# Nanobody variants against the Paenibacillus toxin RelE

The target is the addiction module toxin RelE from Paenibacillus.

Target sequence: MYKVEIYEDEYGDSELKDWLRELKRRKNHGIKEARIVLNQIHYCIERIKWEGTYVPGQIAKHIVDDIWELRPDKYRVMFFQVKEGRFILLNHFRKETQKTPPKQIRKAIQLRDDWNKRNH

Starting nanobody, numbered sequentially rather than by an antibody scheme: QVQLQESGGGLVQAGGSLRLSCTTSGFTFSSAYLSWFRQAPGEEREFVGAIYGFGDYIDYADSVKGRFTISRDNAKNTFYLQMNSLKTEDTAVYYCAKGELDLITRHPEDFTYWGQGTQVTVSS

Predicted starting complex, target first:
């Protein structure tokens, strides 16, 4: 089974964690859309935990280099694989177009490079 | 529906041992990321340790490493904290916790579901 972890910067901060905490808050206040998105994120994470990247394209898709994108509902979560069967989740964005925006790819690469620098 | 319940707390002398249990329901136990936290009076909740999957990933706080052991019994939907060589600074309310997404983390803000807590008191 693969392990899944969320990127944190050198100060322990994560934009992705902040977004997930906000989704949790909204779900706990009865907002149905937030519950649906969290369920979809959980489903996608469970799929890659058991299957790695050998999943259908509606679950995860390769983007560039070692960067992949999870596809929960109308959102995207960028990730990469590190050694010993672990995935690191990086950034998120809302899908506005069919192509992944170049700025989101650049952000994912920046976060991956920072993770690698600090986690030899 | 997610439920977590701690048990096994009590009073113990320094150098002694104690085993805590967390009985769970309402989720798939074998794939969950399950954690122990503790909180002393006037302090923030502190990560103690966590177990993931079928026990193939276990994480410990530096302050308890080598003294505390986490294990799980999947048939009983229960995971444990074995505490050995207890010190007075281990005195706290101990909580078990589960996150929404079962992701590796040490931050209490990433956990959605918490038990009621069980008191551990270590006397000198």
């Amino acid at each position: 089974m693969y392990k899944v972890e969320i990127y944190e910067d050198e100060y322990g901060d994560s934009e992705l964690k902040d977004w997930l905490r906000e989704l949790k808050r909204r779900k706990n206040h009865g907002i149905k859309e937030a519950r649906i998105v969290l369920n979809q994120i959980h489903y996608c994470i469970e799929r890659i935990k058991w299957e790695g990247t050998y999943v259908p394209g509606q679950i995860a898709k390769h983007i560039v280099d070692d960067i992949w994108e999870l596809r929960p509902d109308k959102y995207r979560v960028m990730f990469f694989q590190v050694k010993e069967g672990r995935f690191i989740l990086l950034n998120h964005f809302r899908k506005e177009t069919q192509k992944t925006p170049p700025k989101q790819i650049r952000k994912a690469i920046q976060l991956r490079d920072d993770w690698n620098k600090r986690n030899h | 529906q997610v439920q977590l319940q701690e048990s096994g707390g009590g009073l113990v002398q320094a150098g002694g041992s104690l085993r805590l249990s967390c009985t769970t329901s309402g989720f798939t136990f074998s794939s969950a990321y399950l954690s122990w936290f503790r909180q002393a009076p006037g302090e923030e909740r502190e990560f103690v340790g966590a177990i993931y999957g079928f026990g193939d990933y276990i994480d410990y706080a530096d302050s308890v490493k080598g003294r505390f052991t986490i294990s799980r019994d999947n048939a009983k939907n229960t995971f444990y904290l074995q505490m050995n060589s207890l010190k007075t600074e281990d005195t706290a309310v101990y909580y078990c916790a589960k996150g929404e997404l079962d992701l590796i983390t040490r931050h209490p803000e990433d956990f959605t579901y918490w038990g009621q807590g069980t008191q551990v008191t270590v006397s000198s």

All structures and binding effects described here come from computation, and none has been measured.

## Candidate 1: G53A and D56E

Both changes fall in the binder's CDR2, where Gly53 grazes target Met1 and Asp56 forms a salt bridge with target Lys3. Predicted binding is essentially unchanged, so the starting design remains the reference.

Ala53 has no persistent contact, and Glu56 gives up the salt bridge, only brushing Met1. The pairing with Lys3 may be worth little, although the two changes could offset each other.

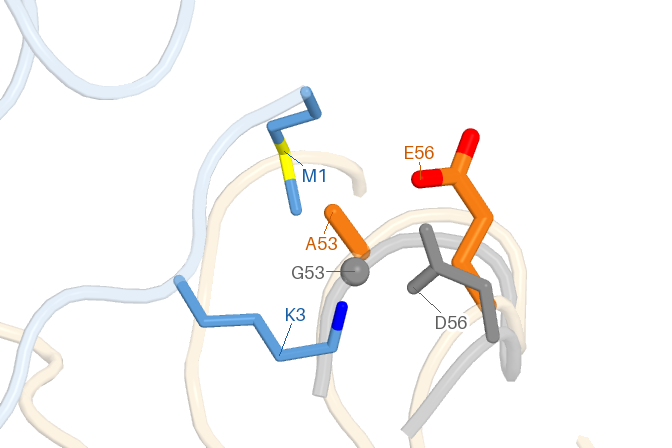
D56E and G53A near target Met1 and Lys3, with old side chains in gray, new ones in orange and target residues in blue. The close-ups each come from a single predicted structure, whose polar contacts are dashed; some don't hold up in repeat predictions, and the text doesn't count them.

## Candidate 2: D56S

Binder Asp56, the partner of target Lys3, now changes alone to a small, neutral serine. The calculation shows no real preference, and the reference stands.

Ser56 makes no lasting contact with RelE. This salt bridge appears dispensable, perhaps because water competes well for both charges.

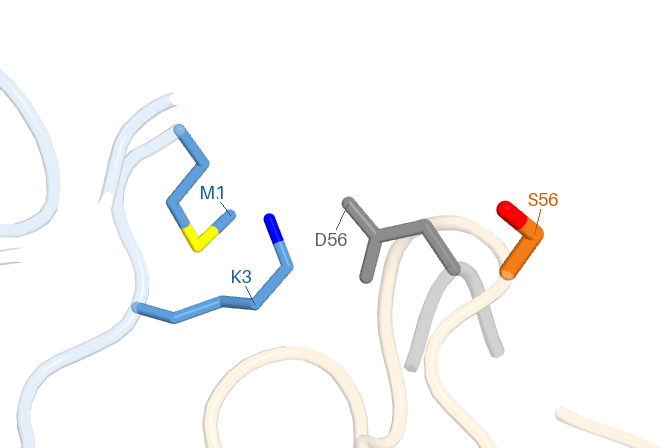
D56S shown with target Met1 and Lys3.

## Candidate 3: L103I

In CDR3, Leu103 rests against target Val4, Ile6 and Ile45. Replacing it with isoleucine is predicted to strengthen binding, and this candidate becomes the reference.

Ile103 keeps the strand residues Val4 and Ile6 but loses Ile45, so the contacts alone do not explain the gain. One possibility is that a β-branched side chain encourages an extended backbone beside the target strand.

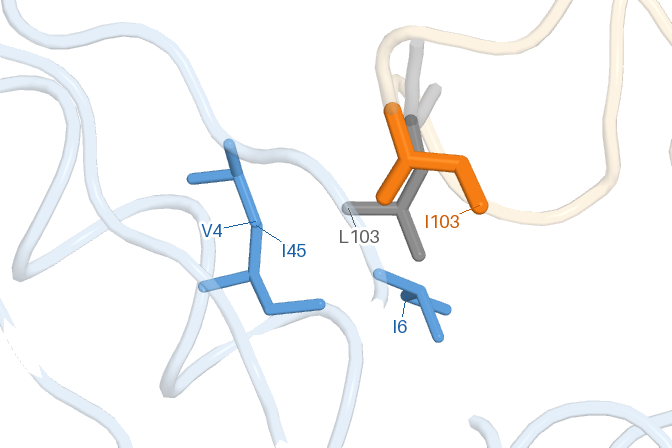
L103I among target Val4, Ile6 and Ile45.

## Candidate 4: S31V and L101P

Ser31 in CDR1 touches target Trp50 and hydrogen-bonds through its backbone to target Lys49. Leu101 in CDR3 nestles among the target's helical residues Leu20, Ile41, His42 and Ile45. The pair is strongly disfavored by the calculation and is dropped.

Val31 retains the Lys49 and Trp50 contacts and touches target Met1, while Pro101 loses Leu20 and Ile41. Nearby, binder Glu100 trades its salt bridge with target Lys27 for contacts with Lys24 and His42, and binder Asp102 pairs with Lys49. Proline probably underfills a hydrophobic site and distorts the loop, though Val31 may share the cost.

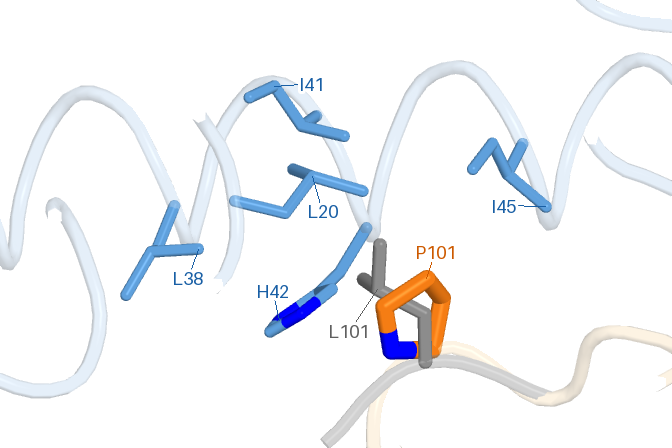
L101P with target Leu20, Leu38, Ile41, His42 and Ile45.

## Candidate 5: Y52I and D110N

Tyr52 in CDR2 lies against target Lys3 and Lys49 and hydrogen-bonds to the backbone of target Val4. Asp110 in CDR3 forms salt bridges with target Lys17 and Arg21, close to the like charge of Glu8. Predicted binding is much weaker with these changes, and neither is kept.

The calculation cannot place this nanobody reliably, so there are no new contacts to interpret. Losing the tyrosine's ring and hydroxyl, the aspartate's charge, or both could be responsible.

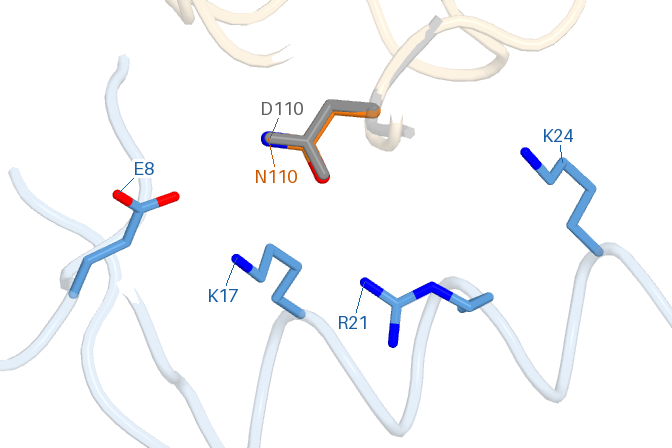
D110N beside target Glu8, Lys17, Arg21 and Lys24.

## Candidate 6: I104V and E109W

Within CDR3, Ile104 makes a backbone-to-backbone hydrogen bond with target Val4 and touches Glu5, while Glu109 lies along target Arg21 in a salt bridge. Together the changes are expected to reduce affinity, so the reference holds.

Val104 preserves the backbone bond and touches target Lys3 and Glu5. Trp109 still meets Arg21, without the charge pairing. Binder Tyr52 also loses its bond to Val4 and picks up target Met1. The cost could arise at either site.

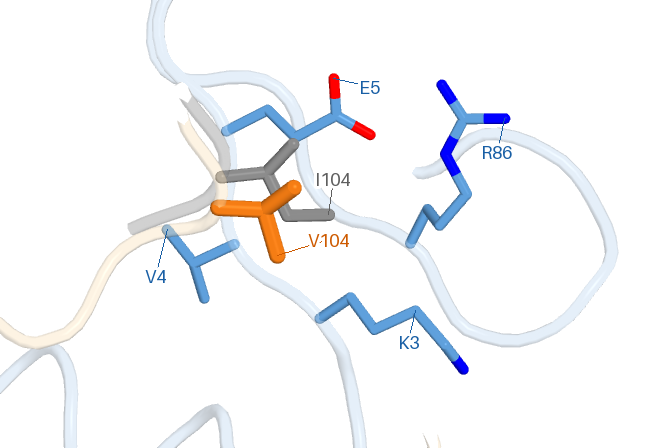
I104V alongside target Lys3, Val4, Glu5 and Arg86.

## Candidate 7: E109Y

Binder Glu109, salt-bridged to target Arg21, is changed on its own to tyrosine. Predicted affinity stays about level, and the glutamate is retained.

Tyr109 leans on Arg21, so an aromatic contact may substitute for the ion pair. This suggests that the previous penalty comes from Val104 or tryptophan's bulk more than from the missing charge.

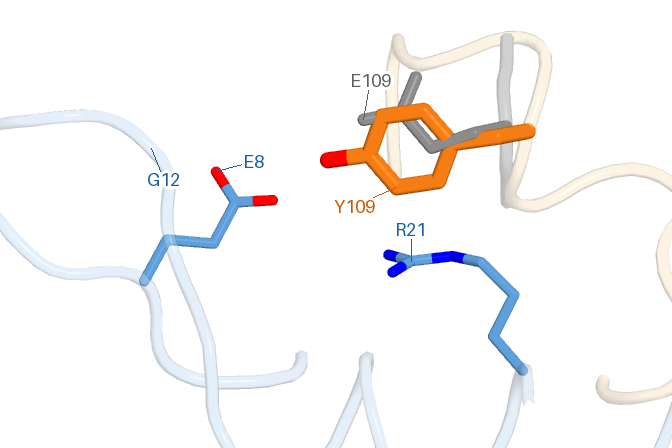
E109Y with target Glu8, Gly12 and Arg21.

## Candidate 8: F54D and T112D

Phe54 in CDR2 only skims target Trp50, and Thr112 in CDR3 hydrogen-bonds to target Lys24. Placing aspartate at both positions is predicted to stabilize the complex. Both changes join L103I in the new reference.

Asp54 contacts target Met1 and hydrogen-bonds to its backbone, while Asp112 sits against Lys24 and forms a salt bridge. Binder Tyr52 shifts from target Lys49 to Met1. Added negative charge plausibly suits this lysine-rich surface, but the comparison cannot divide the credit.

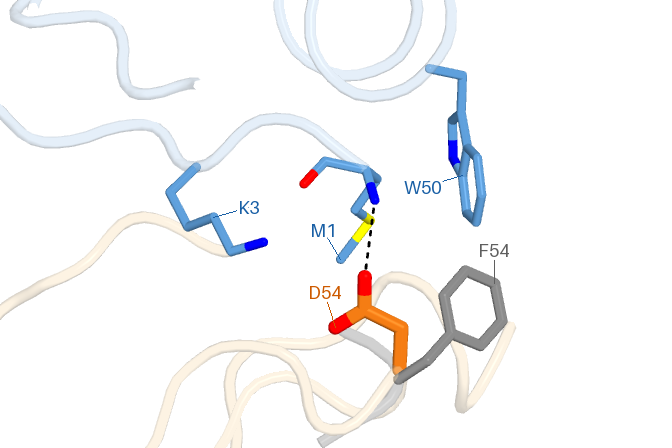
F54D near target Met1, Lys3 and Trp50.

## Candidate 9: D112W

Tryptophan replaces the binder's newly added Asp112, which pairs with target Lys24. This change is predicted to weaken binding and is set aside.

Trp112 touches target Lys24 and Asn28, and binder Asp102 gains a hydrogen bond to target His42. These additions apparently fail to repay the lost salt bridge, suggesting that charge matters more than surface coverage here.

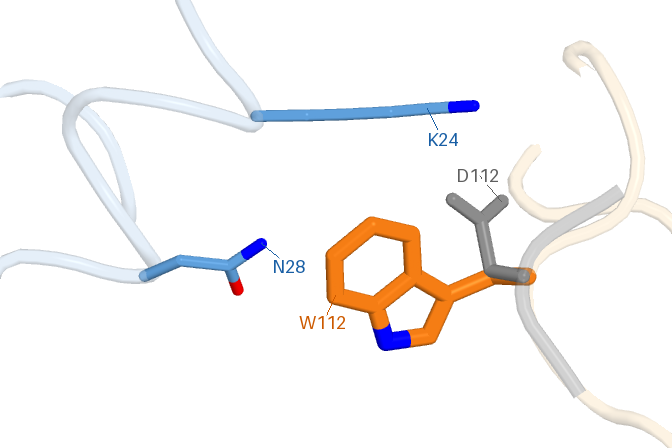
D112W next to target Lys24 and Asn28.

## Candidate 10: E100S

Glu100 in CDR3 runs alongside target Lys27 and forms a salt bridge with it. Shortening it to serine is disfavored by the calculation, so Glu100 stays.

Ser100 makes only glancing contact with target His42. Binder Asp102 gains hydrogen bonds to target His42 and Lys49, and binder Ile103 reaches target Ile45. Meanwhile, binder Asp54 loses its bond to target Met1, and binder Asp110 sits less closely against target Lys17. Amid these shifts, the simplest reading is that serine lacks the reach and charge to engage Lys27.

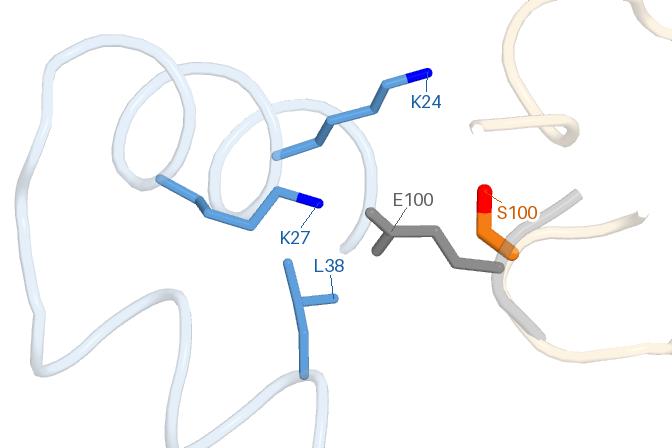
E100S with target Lys24, Lys27 and Leu38.

## Candidate 11: I104L

In the current reference, binder Ile104 touches target Lys3, Val4 and Glu5 and shares a backbone hydrogen bond with Val4. Leucine is expected to leave affinity much the same and is not adopted.

Leu104 keeps Lys3 and the backbone bond, which may matter more than the exact side-chain shape. Binder Tyr52 gains contacts with target Tyr2 and Lys49, while binder Asp54 leaves target Met1. That Met1 interaction therefore seems either modest or replaceable.

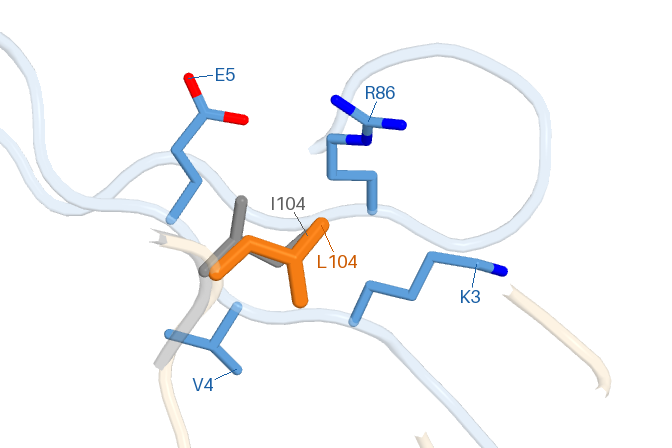
I104L beside target Lys3, Val4, Glu5 and Arg86.

## Candidate 12: D54E and D102L

Binder Asp54 bonds to the backbone of target Met1, and Asp102 in CDR3 sits near the like-charged target Glu46. The combination is predicted to destabilize the complex, leaving the reference as it is.

Glu54 abandons Met1 for target Trp50 and a backbone hydrogen bond to target Lys49, which binder Tyr52 also touches again. Leu102 rests on target His42 and Glu46. Removing the apparent repulsion brings no net benefit, perhaps because leucine covers polar groups or because the longer acid fits less well at position 54.

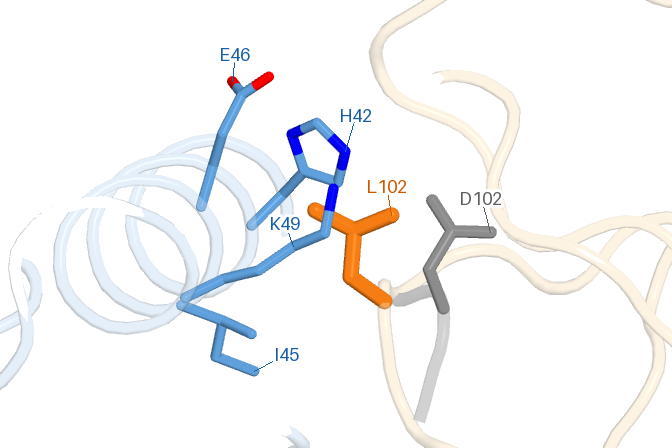
D102L among target His42, Ile45, Glu46 and Lys49.

## Candidate 13: S31T and I58T

Binder Ser31 touches target Met1 and Trp50, hydrogen-bonds to Glu46 and bonds through its backbone to Lys49. Ile58 in CDR2 has no stable contact with RelE. Predicted binding is weaker with threonine at both positions, and neither change is carried forward.

Thr31 loses the Glu46 bond while keeping the rest, and binder Asp54 loses its bond to Met1. The added methyl group may hinder placement of the hydroxyl. Thr58 remains off the interface, but an indirect effect on CDR2 cannot be excluded.

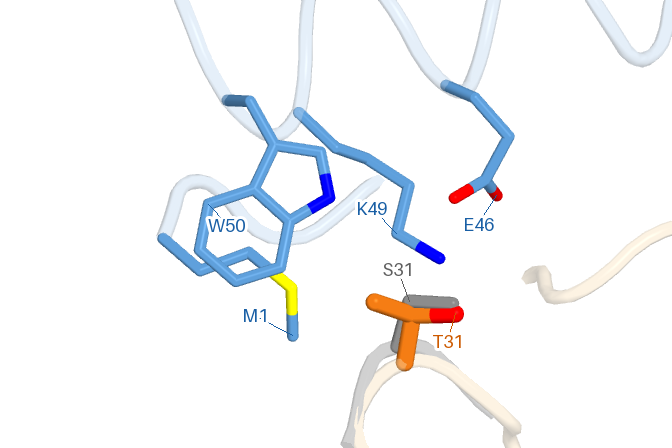
S31T with target Met1, Glu46, Lys49 and Trp50.

## Candidate 14: S31F and D112E

Phenylalanine replaces binder Ser31 amid target Met1, Glu46, Lys49 and Trp50, and glutamate replaces binder Asp112 opposite target Lys24. The changes are expected to reduce affinity sharply and are discarded.

Glu112 preserves the salt bridge. Phe31 keeps Lys49 and Trp50 but loses Glu46 and Met1, and binder Asp54 again loses its Met1 bond. A ring too large for the serine's site is the likelier cause, although neither change is tested alone.

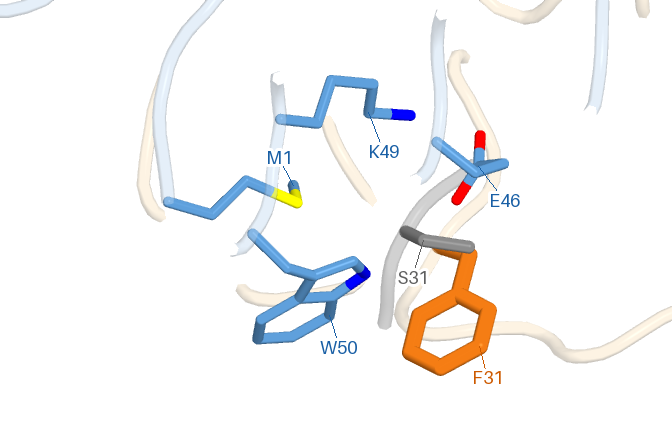
S31F amid target Met1, Glu46, Lys49 and Trp50.

## Candidate 15: H107N and D112Q

In CDR3, His107 hydrogen-bonds to target Glu8, and Asp112 pairs with target Lys24. The switch to two amides is disfavored by the calculation, so the reference is retained.

Asn107 loses Glu8 and just grazes target Arg21. Gln112 stays against Lys24 without a salt bridge. This agrees with a preference for an acid at position 112, though the missing histidine bond may also count.

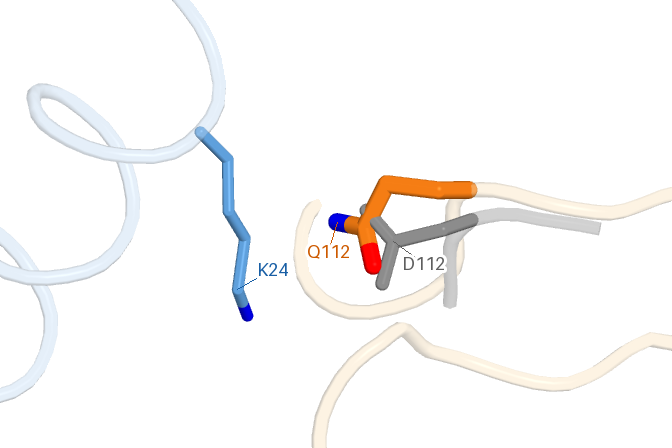
D112Q opposite target Lys24.

## Candidate 16: S31T and E100Q

Binder Ser31, hydrogen-bonded to target Glu46, becomes threonine, and binder Glu100, salt-bridged to target Lys27, becomes glutamine. These changes are predicted to weaken binding and are not kept.

Thr31 again lacks the Glu46 bond, and the bond from binder Asp54 to target Met1 disappears. Gln100 still reaches Lys27, but with a neutral hydrogen bond. Both sites echo earlier candidates, and either could account for the result.

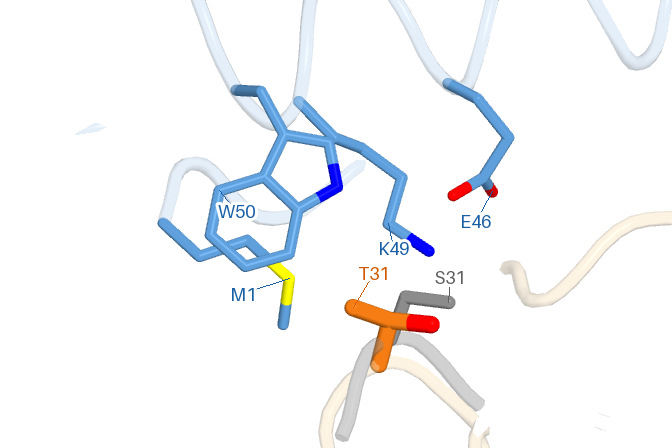
S31T shown beside target Met1, Glu46, Lys49 and Trp50.

## Final design: F54D, L103I and T112D

Candidate 8 is the best design overall. Its predicted binding is much stronger than that of the starting nanobody, and its interface is modelled with confidence.

Final sequence: QVQLQESGGGLVQAGGSLRLSCTTSGFTFSSAYLSWFRQAPGEEREFVGAIYGDGDYIDYADSVKGRFTISRDNAKNTFYLQMNSLKTEDTAVYYCAKGELDIITRHPEDFDYWGQGTQVTVSS

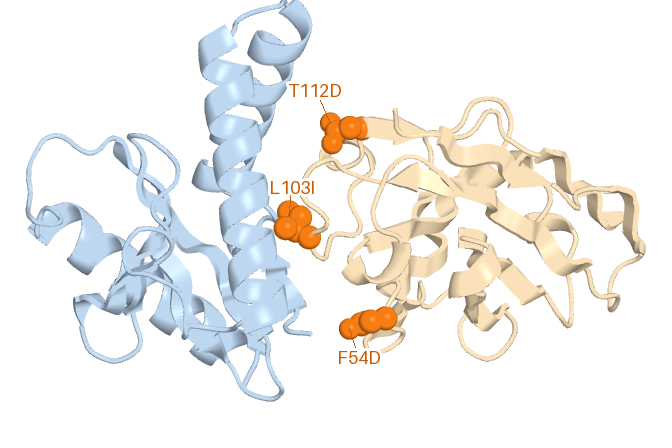
The whole final complex, with RelE in pale blue, the nanobody in pale orange and the side chains from F54D, L103I and T112D as orange spheres.

## What RelE wants from a binder

The predictions favor a hydrophobic center in CDR3. Leu101 fills the site between the target helices, isoleucine is preferred over leucine at 103, and Ile104 pairs its backbone with target Val4. Leucine is tolerated at 104.

Around this center, they favor acids facing the target's basic residues: binder Glu100 at Lys27, Asp112 at Lys24 and, less certainly, Asp110 at Lys17 and Arg21. Single changes support the first two. Some salt bridges seem optional, since serine at binder position 56 and tyrosine at 109 are each about neutral.

Evidence from paired changes favors keeping the binder's small, polar Ser31 near target Glu46, its aromatic Tyr52 by Lys3, its short, acidic Asp54 by Met1 and its hydrogen-bonding His107 at Glu8.

The calculations argue against removing the acids at binder positions 100 and 112, and a leucine at 102, tried only alongside D54E, shows no benefit. The largest predicted losses involve proline at 101, phenylalanine at 31, and Y52I with D110N. These are best avoided, bearing in mind that each comes from a candidate with two changes.